User: A lone cysteine sits among the largely hydrophobic residues of this site on a SACOL1771 subfamily peroxiredoxin from Bhargavaea beijingensis.

The target is: MAMGKKEIKIVWTGGVAGSGKLEGEYLKTELAIPRSYKGSGEGSEPMELLVSAAATCYIATLTSILENRKLPVEDVTMDSEIEASKEGMKITHVPQIALSADATEEQRQAAEKAMELADKACTVGNLLEKAGAEIDIRGLVLNR

The starting minibinder is: MSSGEGEYDLEKMLKFAEKLEKLLDEELEKMEKNGGSPMIISQLDAAKAAAKVLKMMLKIALSS

Folding the sequences together gives this model.
């Protein structure tokens, strides 16, 4: 039994205006080239897939840190974006950590620190930076 | 340099995607050898999928 190995399959049909299918164990989606590059736009495009992978690594890492520290987290939501420009590729994560109404200031500060620690610990994010991308975290901690 | 109409350099993006895929392959090999976390392996596999699709799209765009 492979120790955690995951595989994906991609099948692309046609050219720029064509379509693809991506299939893994749980990730199954249609792929398309964006309309800005003369594609159909009827599917996930590579930048969306890339930011999704980065965001998944970050929020999973953040959630693990919050849980290990036993913080009174009610939920975590996150918006992420990716931008490619002449200056390079930049990914921004905007997590929002909702703590219980009776969370202490010390617990709030620990949640804020967890966002920084997650950035340092996220393996996918670290490899993206090694490849030349910039990762920026602009998170928020809220009380319910 | 001065001839670009696009917002970004497709050839530089292809080099980024190639480097990223190489780094992901190396990390996945380490995880397989050392028995890494299934969650981290899944995350690395998702990023590898994104890198592969990005490479394919850029090659198509550069050929047109």
């Amino acid at each position: 039994m492979a120790m955690g190995k995951k595989e994906i399959k991609i099948v692309w049909t046609g050219g720029v205006a064509g379509s693809g299918k991506l299939e893994g164990e749980y990730l199954k989606t249609e792929l398309a080239i964006p309309r800005s590059y003369k594609g159909s736009g009827e599917g996930s495009e590579p930048m969306e897939l890339l930011v999704s992978a980065a965001a998944t690594c970050y929020i999973a890492t953040l959630t693990s840190i919050l849980e290990n520290r036993k913080l009174p987290v009610e939920d975590v939501t996150m918006d992420s974006e990716i931008e490619a420009s002449k200056e390079g590729m930049k990914i921004t994560h905007v997590p929002q950590i909702a703590l219980s109404a009776d969370a202490t200031e010390e617990q709030r500060q620990a949640a804020e620190k967890a966002m920084e620690l997650a950035d340092k610990a996220c393996t996918v994010g670290n490899l993206l930076e090694k490849a030349g991308a910039e990762i920026d975290i602009r998170g928020l901690v809220l009380n319910r | 340099m001065s001839s670009g109409e696009g917002e970004y350099d497709l050839e530089k993006m292809l080099k980024f995607a190639e480097k990223l895929e190489k780094l992901l392959d190396e990390e996945l090999e380490k995880m397989e050898k050392n028995g890494g976390s299934p969650m981290i392996i899944s995350q690395l596999d998702a990023a590898k999928a994104a890198a592969k699709v990005l490479k394919m799209m850029l090659k198509i765009a550069l050929s047109s």

How do they meet?

Reply: The binder's first helix lies against target M89, L127 and A131, while its second runs from that cysteine, C57, toward target I33. Every structure and binding outcome here is computed, not measured. Each candidate is compared with the baseline, the best design so far.

User: What does L54F+I60V do to the binder?

Reply: It underperforms in silico, so the baseline stays. The larger F54 keeps target P46 and reaches M89, while the shorter V60 still meets target V16 and I33. These contacts don't explain the decline.

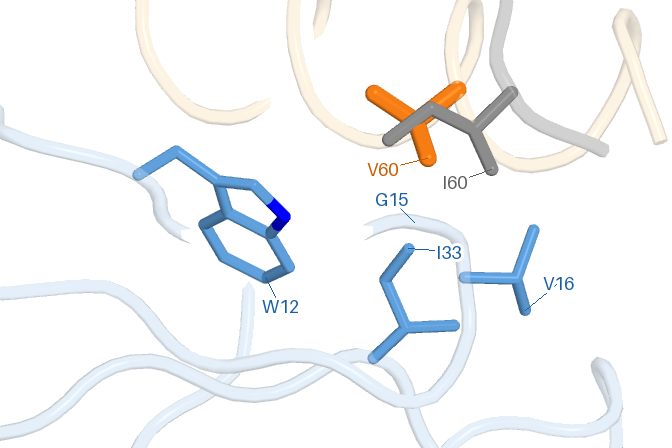
I60V beside target W12, V16 and I33, with the old side chain gray, the new one orange and target residues blue. In every panel, a dashed line is a polar contact in that particular model; only those that persist from model to model count as bonds in the text.

User: And M1G+D45N?

Reply: The predicted effect is positive, and both mutations enter the baseline. Binder position 1 has no lasting contact either way. Neutral N45 stays against target K6, but its hydrogen bond moves from the backbone of K6 to that of G4. That may suit this loop, though neither mutation is tested alone.

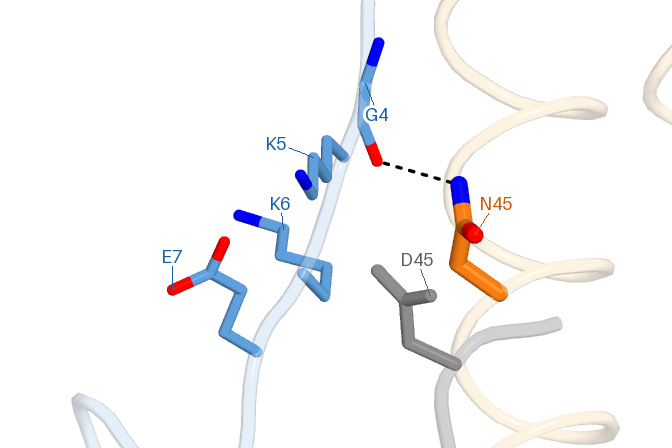
D45N near target G4, K5 and K6.

User: How does D9I+V53A fare?

Reply: It is computed to be about neutral and isn't kept. Binder I9 reaches target A84, S85 and K86, where aspartate had no stable partner. Binder A53 trades target I10, L31 and L49 for P46. A gain and a loss might cancel, or both might matter little.

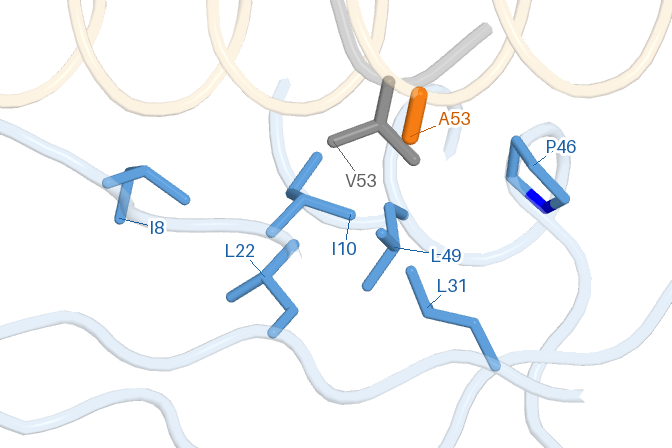
V53A among target I10, L31, P46 and L49.

User: What about S3N+A50F?

Reply: The calculation strongly disfavors it. Binder position 3 remains unengaged. Binder A50 rests on target L50, whereas phenylalanine meets target L27, L49 and A53, and binder V53 loses L49. The ring may crowd a spot sized for a methyl group.

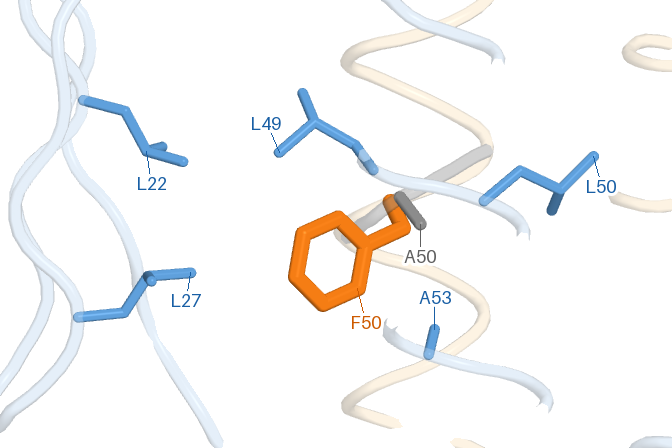
A50F with target L27, L49, L50 and A53.

User: What happens with Y8S+I60R?

Reply: This candidate underperforms badly in silico, with no reliable bound arrangement. In the baseline, Y8 covers target A84, S85 and G88, and I60 sits against target W12, V16 and I33. Losing the ring or bringing charge into that nonpolar patch could be responsible.

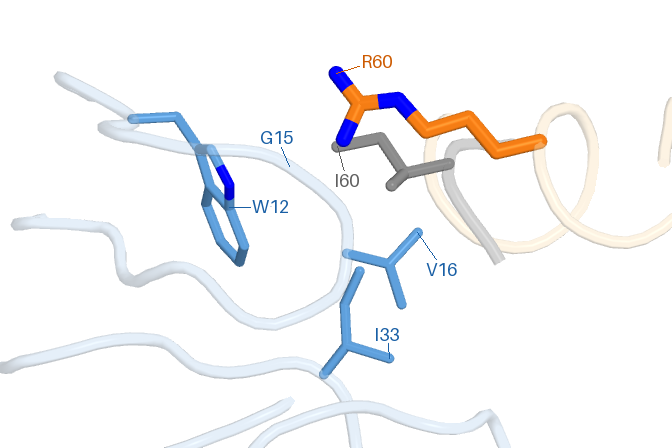
I60R beside target W12, V16 and I33.

User: And F16G+L23F?

Reply: The predicted effect is strongly negative, and the binder's placement becomes uncertain. Baseline F16 nestles among target L50, M89, L128, A131 and A133, while L23 meets target K130 and A131. Glycine probably empties that hollow and loosens the helix, though extra bulk at 23 may contribute.

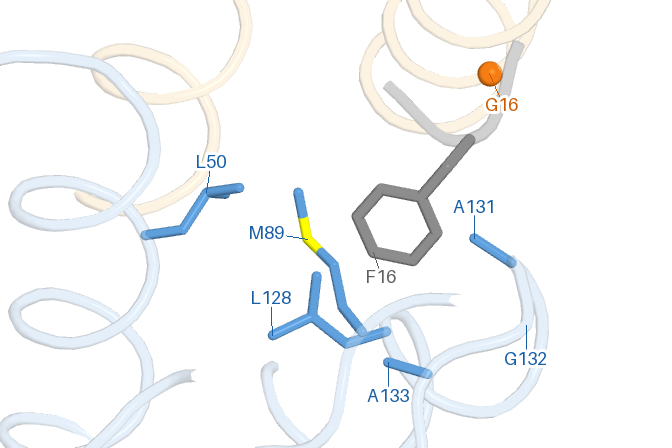
F16G among target L50, M89, L128 and A131.

User: How about A49L+S64Q?

Reply: It is computed to be highly unfavorable. Binder position 49 extends from target I8 to I10 and L22 as well, but binder V53 loses I10 and binder L44 loses target T123. Binder position 64 keeps target V16. The leucine may gain its contacts by displacing its own helix.

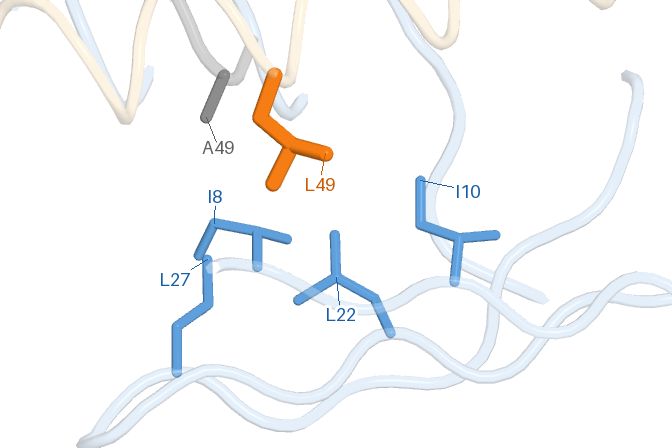
A49L near target I8, I10 and L22.

User: What comes of L20M+L44G?

Reply: It is heavily disfavored by the calculation, which finds no dependable placement. Baseline L20 lies on target L127, L128 and A131, and L44 on target T123. A more flexible methionine and a deleted side chain plausibly weaken packing along that target helix.

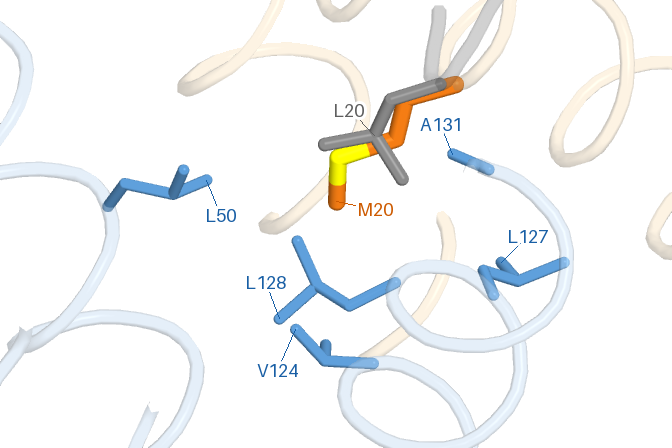
L20M against target L127, L128 and A131.

User: And Y8H+Q43R?

Reply: It underperforms by a wide margin in silico. Binder H8 gives up the tyrosine's hold on target A84, S85 and G88. Binder R43 keeps target C57 and adds A60, but brings charge beside these uncharged residues. Either change could be costly.

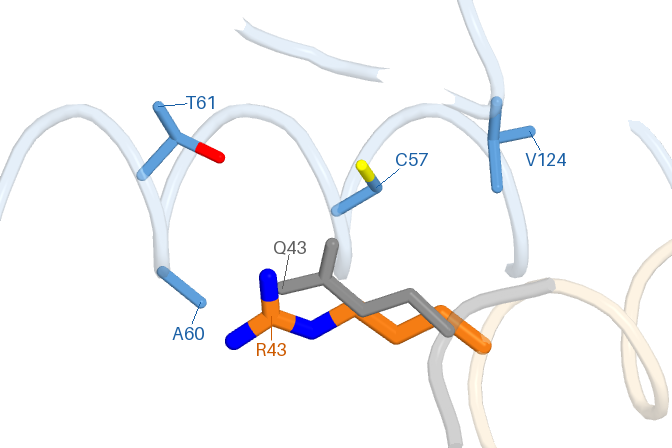
Q43R beside target C57 and A60.

User: What does Q43D+I60M give?

Reply: A large negative effect is predicted. Binder D43 still touches target C57, binder M60 adds target G15 to the isoleucine's partners, and binder M13 loses target M47. Charge beside the cysteine or flexibility at 60 could matter, but the contacts leave it open.

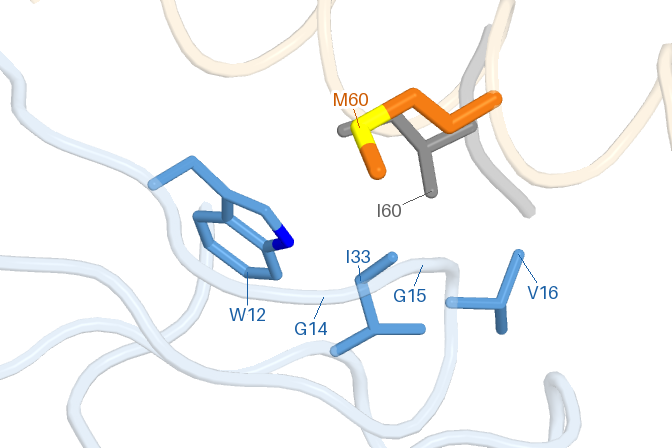
I60M with target W12, G15, V16 and I33.

User: How does L10I+I60L compare?

Reply: The calculation disfavors it sharply. Binder position 10 keeps target Y37, while L60 retains target W12 and I33 but loses V16. Target A84 passes from binder Y8 to M13. Both mutations merely move a branch point, which suggests that shape matters beyond hydrophobicity.

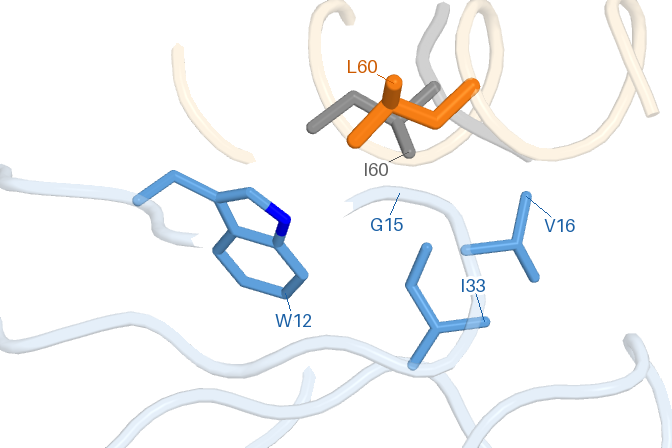
I60L near target W12, V16 and I33.

User: And Y8F+L54K?

Reply: It is computed to be very unfavorable, and no trustworthy complex emerges. Binder position 8, formerly on target A84, S85 and G88, loses only a hydroxyl. Lysine replaces a leucine that rests on target P46, so buried charge is a plausible but unproven cause.

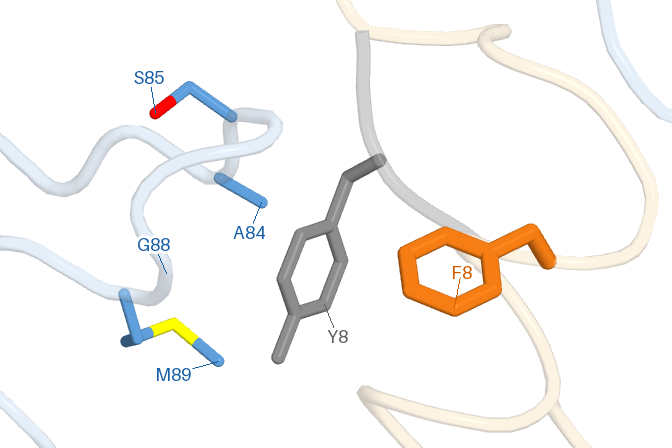
Y8F laid onto the earlier design's pose, beside target A84, S85 and G88.

User: What about V53A+A61V?

Reply: This candidate outperforms the baseline in silico and replaces it. Binder A53 again swaps target I10, L31 and L49 for P46. Binder position 61, which only grazed target I33, now settles against I33 and Y37. Since V53A with D9I is neutral, the added nonpolar packing at 61 may be what helps, perhaps together with the smaller residue at 53.

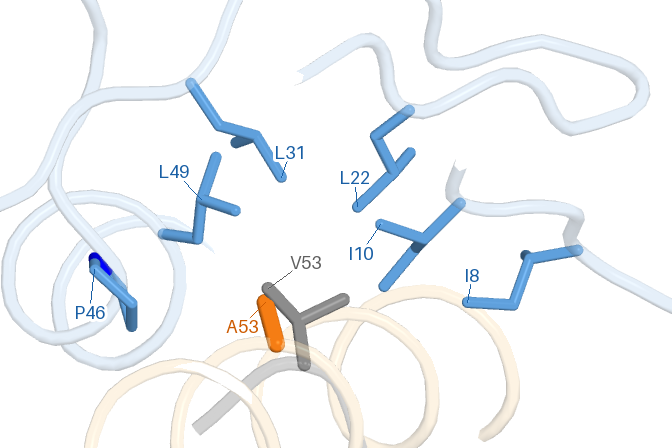
V53A with target I10, L31, P46 and L49.

User: How does E27N+A50F do?

Reply: Its predicted effect is severely negative, leaving the binding geometry unresolved. Baseline E27 lies along target T123 and L127, and A50 against target L49 and L50. Both candidates containing A50F fare poorly, consistent with crowding, although each carries another mutation.

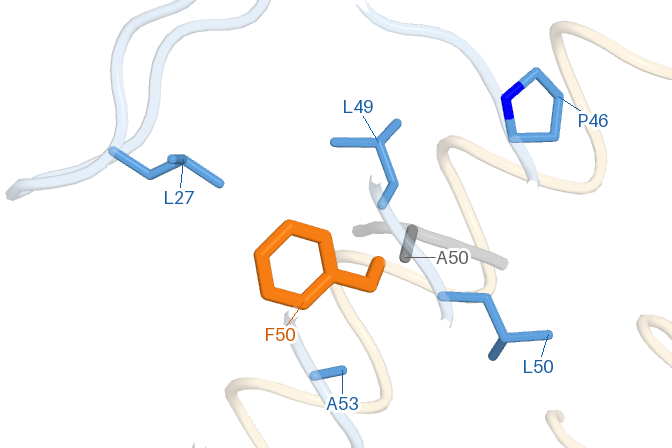
A50F among target P46, L49, L50 and A53.

User: And A46I+M57V?

Reply: The calculation finds little difference, so the baseline stands. Binder I46 firms up a glancing contact with target A53, and V57 adds target W12 to the methionine's I33 and P46. Binder I41 loses target G4. The added contacts bring no net predicted benefit.

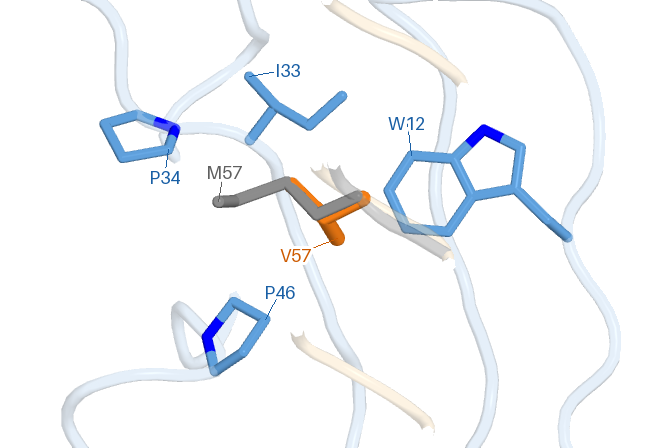
M57V beside target W12, I33 and P46.

User: What is the effect of F16Y+K52D?

Reply: It greatly underperforms in silico, without a credible pose. Baseline F16 sits among target L50, M89 and A131 to A133, where a hydroxyl might be buried without a partner. Aspartate also lacks the long aliphatic stem that binder K52 can lay on target I8.

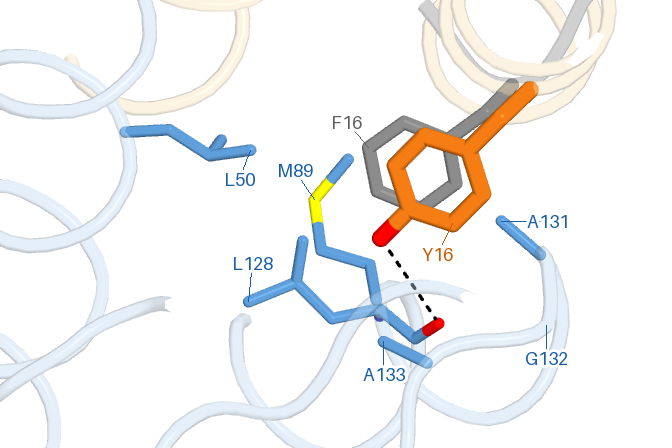
F16Y among target L50, M89, A131 and A133.

User: And D9I+E32Y?

Reply: It is favored by the calculation, and both mutations are kept. Binder I9 again gains target A84, S85 and K86, while position 32 shifts from target M3 to G4 and K5. Binder E5, Y8 and K12 also gather on target K86. Better coverage of these loops may explain the gain, but neither mutation is isolated.

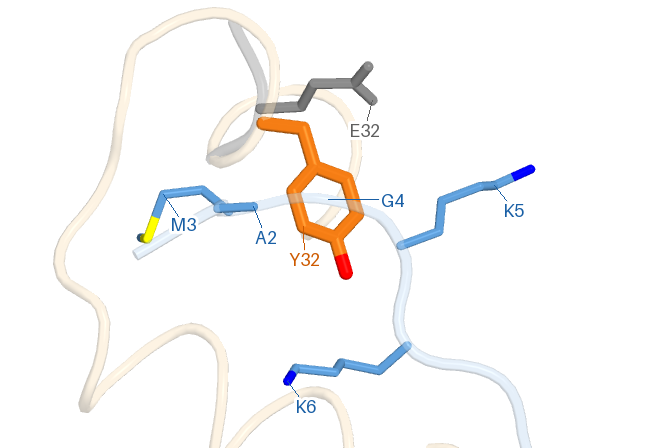
E32Y near target M3, G4 and K5.

User: Which design is best overall?

Reply: The one carrying M1G+D9I+E32Y+D45N+V53A+A61V, which far outperforms the start in silico and has a confidently predicted interface.

Its sequence is: GSSGEGEYILEKMLKFAEKLEKLLDEELEKMYKNGGSPMIISQLNAAKAAAKALKMMLKIVLSS

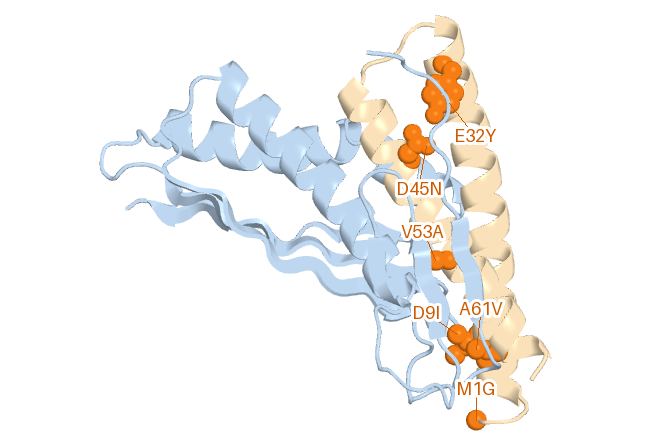
The final complex, with the target pale blue, the binder pale orange and side chains that differ from the start as orange spheres.

User: What does this target want from a binder?

Reply: The predictions favor a closely fitted nonpolar core, though paired mutations make individual preferences tentative. On the binder's first helix, that means phenylalanine at 16 by target L50 and M89, and leucines at 20 and 23 around target A131. On the second, it means small residues at 49 and 50, leucines at 44 and 54, neutral glutamine at 43 beside target C57, and isoleucine at 60 against target W12, V16 and I33. Valine at 61, paired with alanine at 53, extends that packing to target Y37.

At the edges, they favor binder Y8 and I9 by target K86, which forms a salt bridge with binder E5, and binder Y32 and N45 along the target's N-terminal loop. They argue against charge at binder positions 43, 54 and 60, bulk at 49 and 50, and glycine in place of helical contact residues. Even conservative mutations at 16 and 60 appear only in disfavored candidates.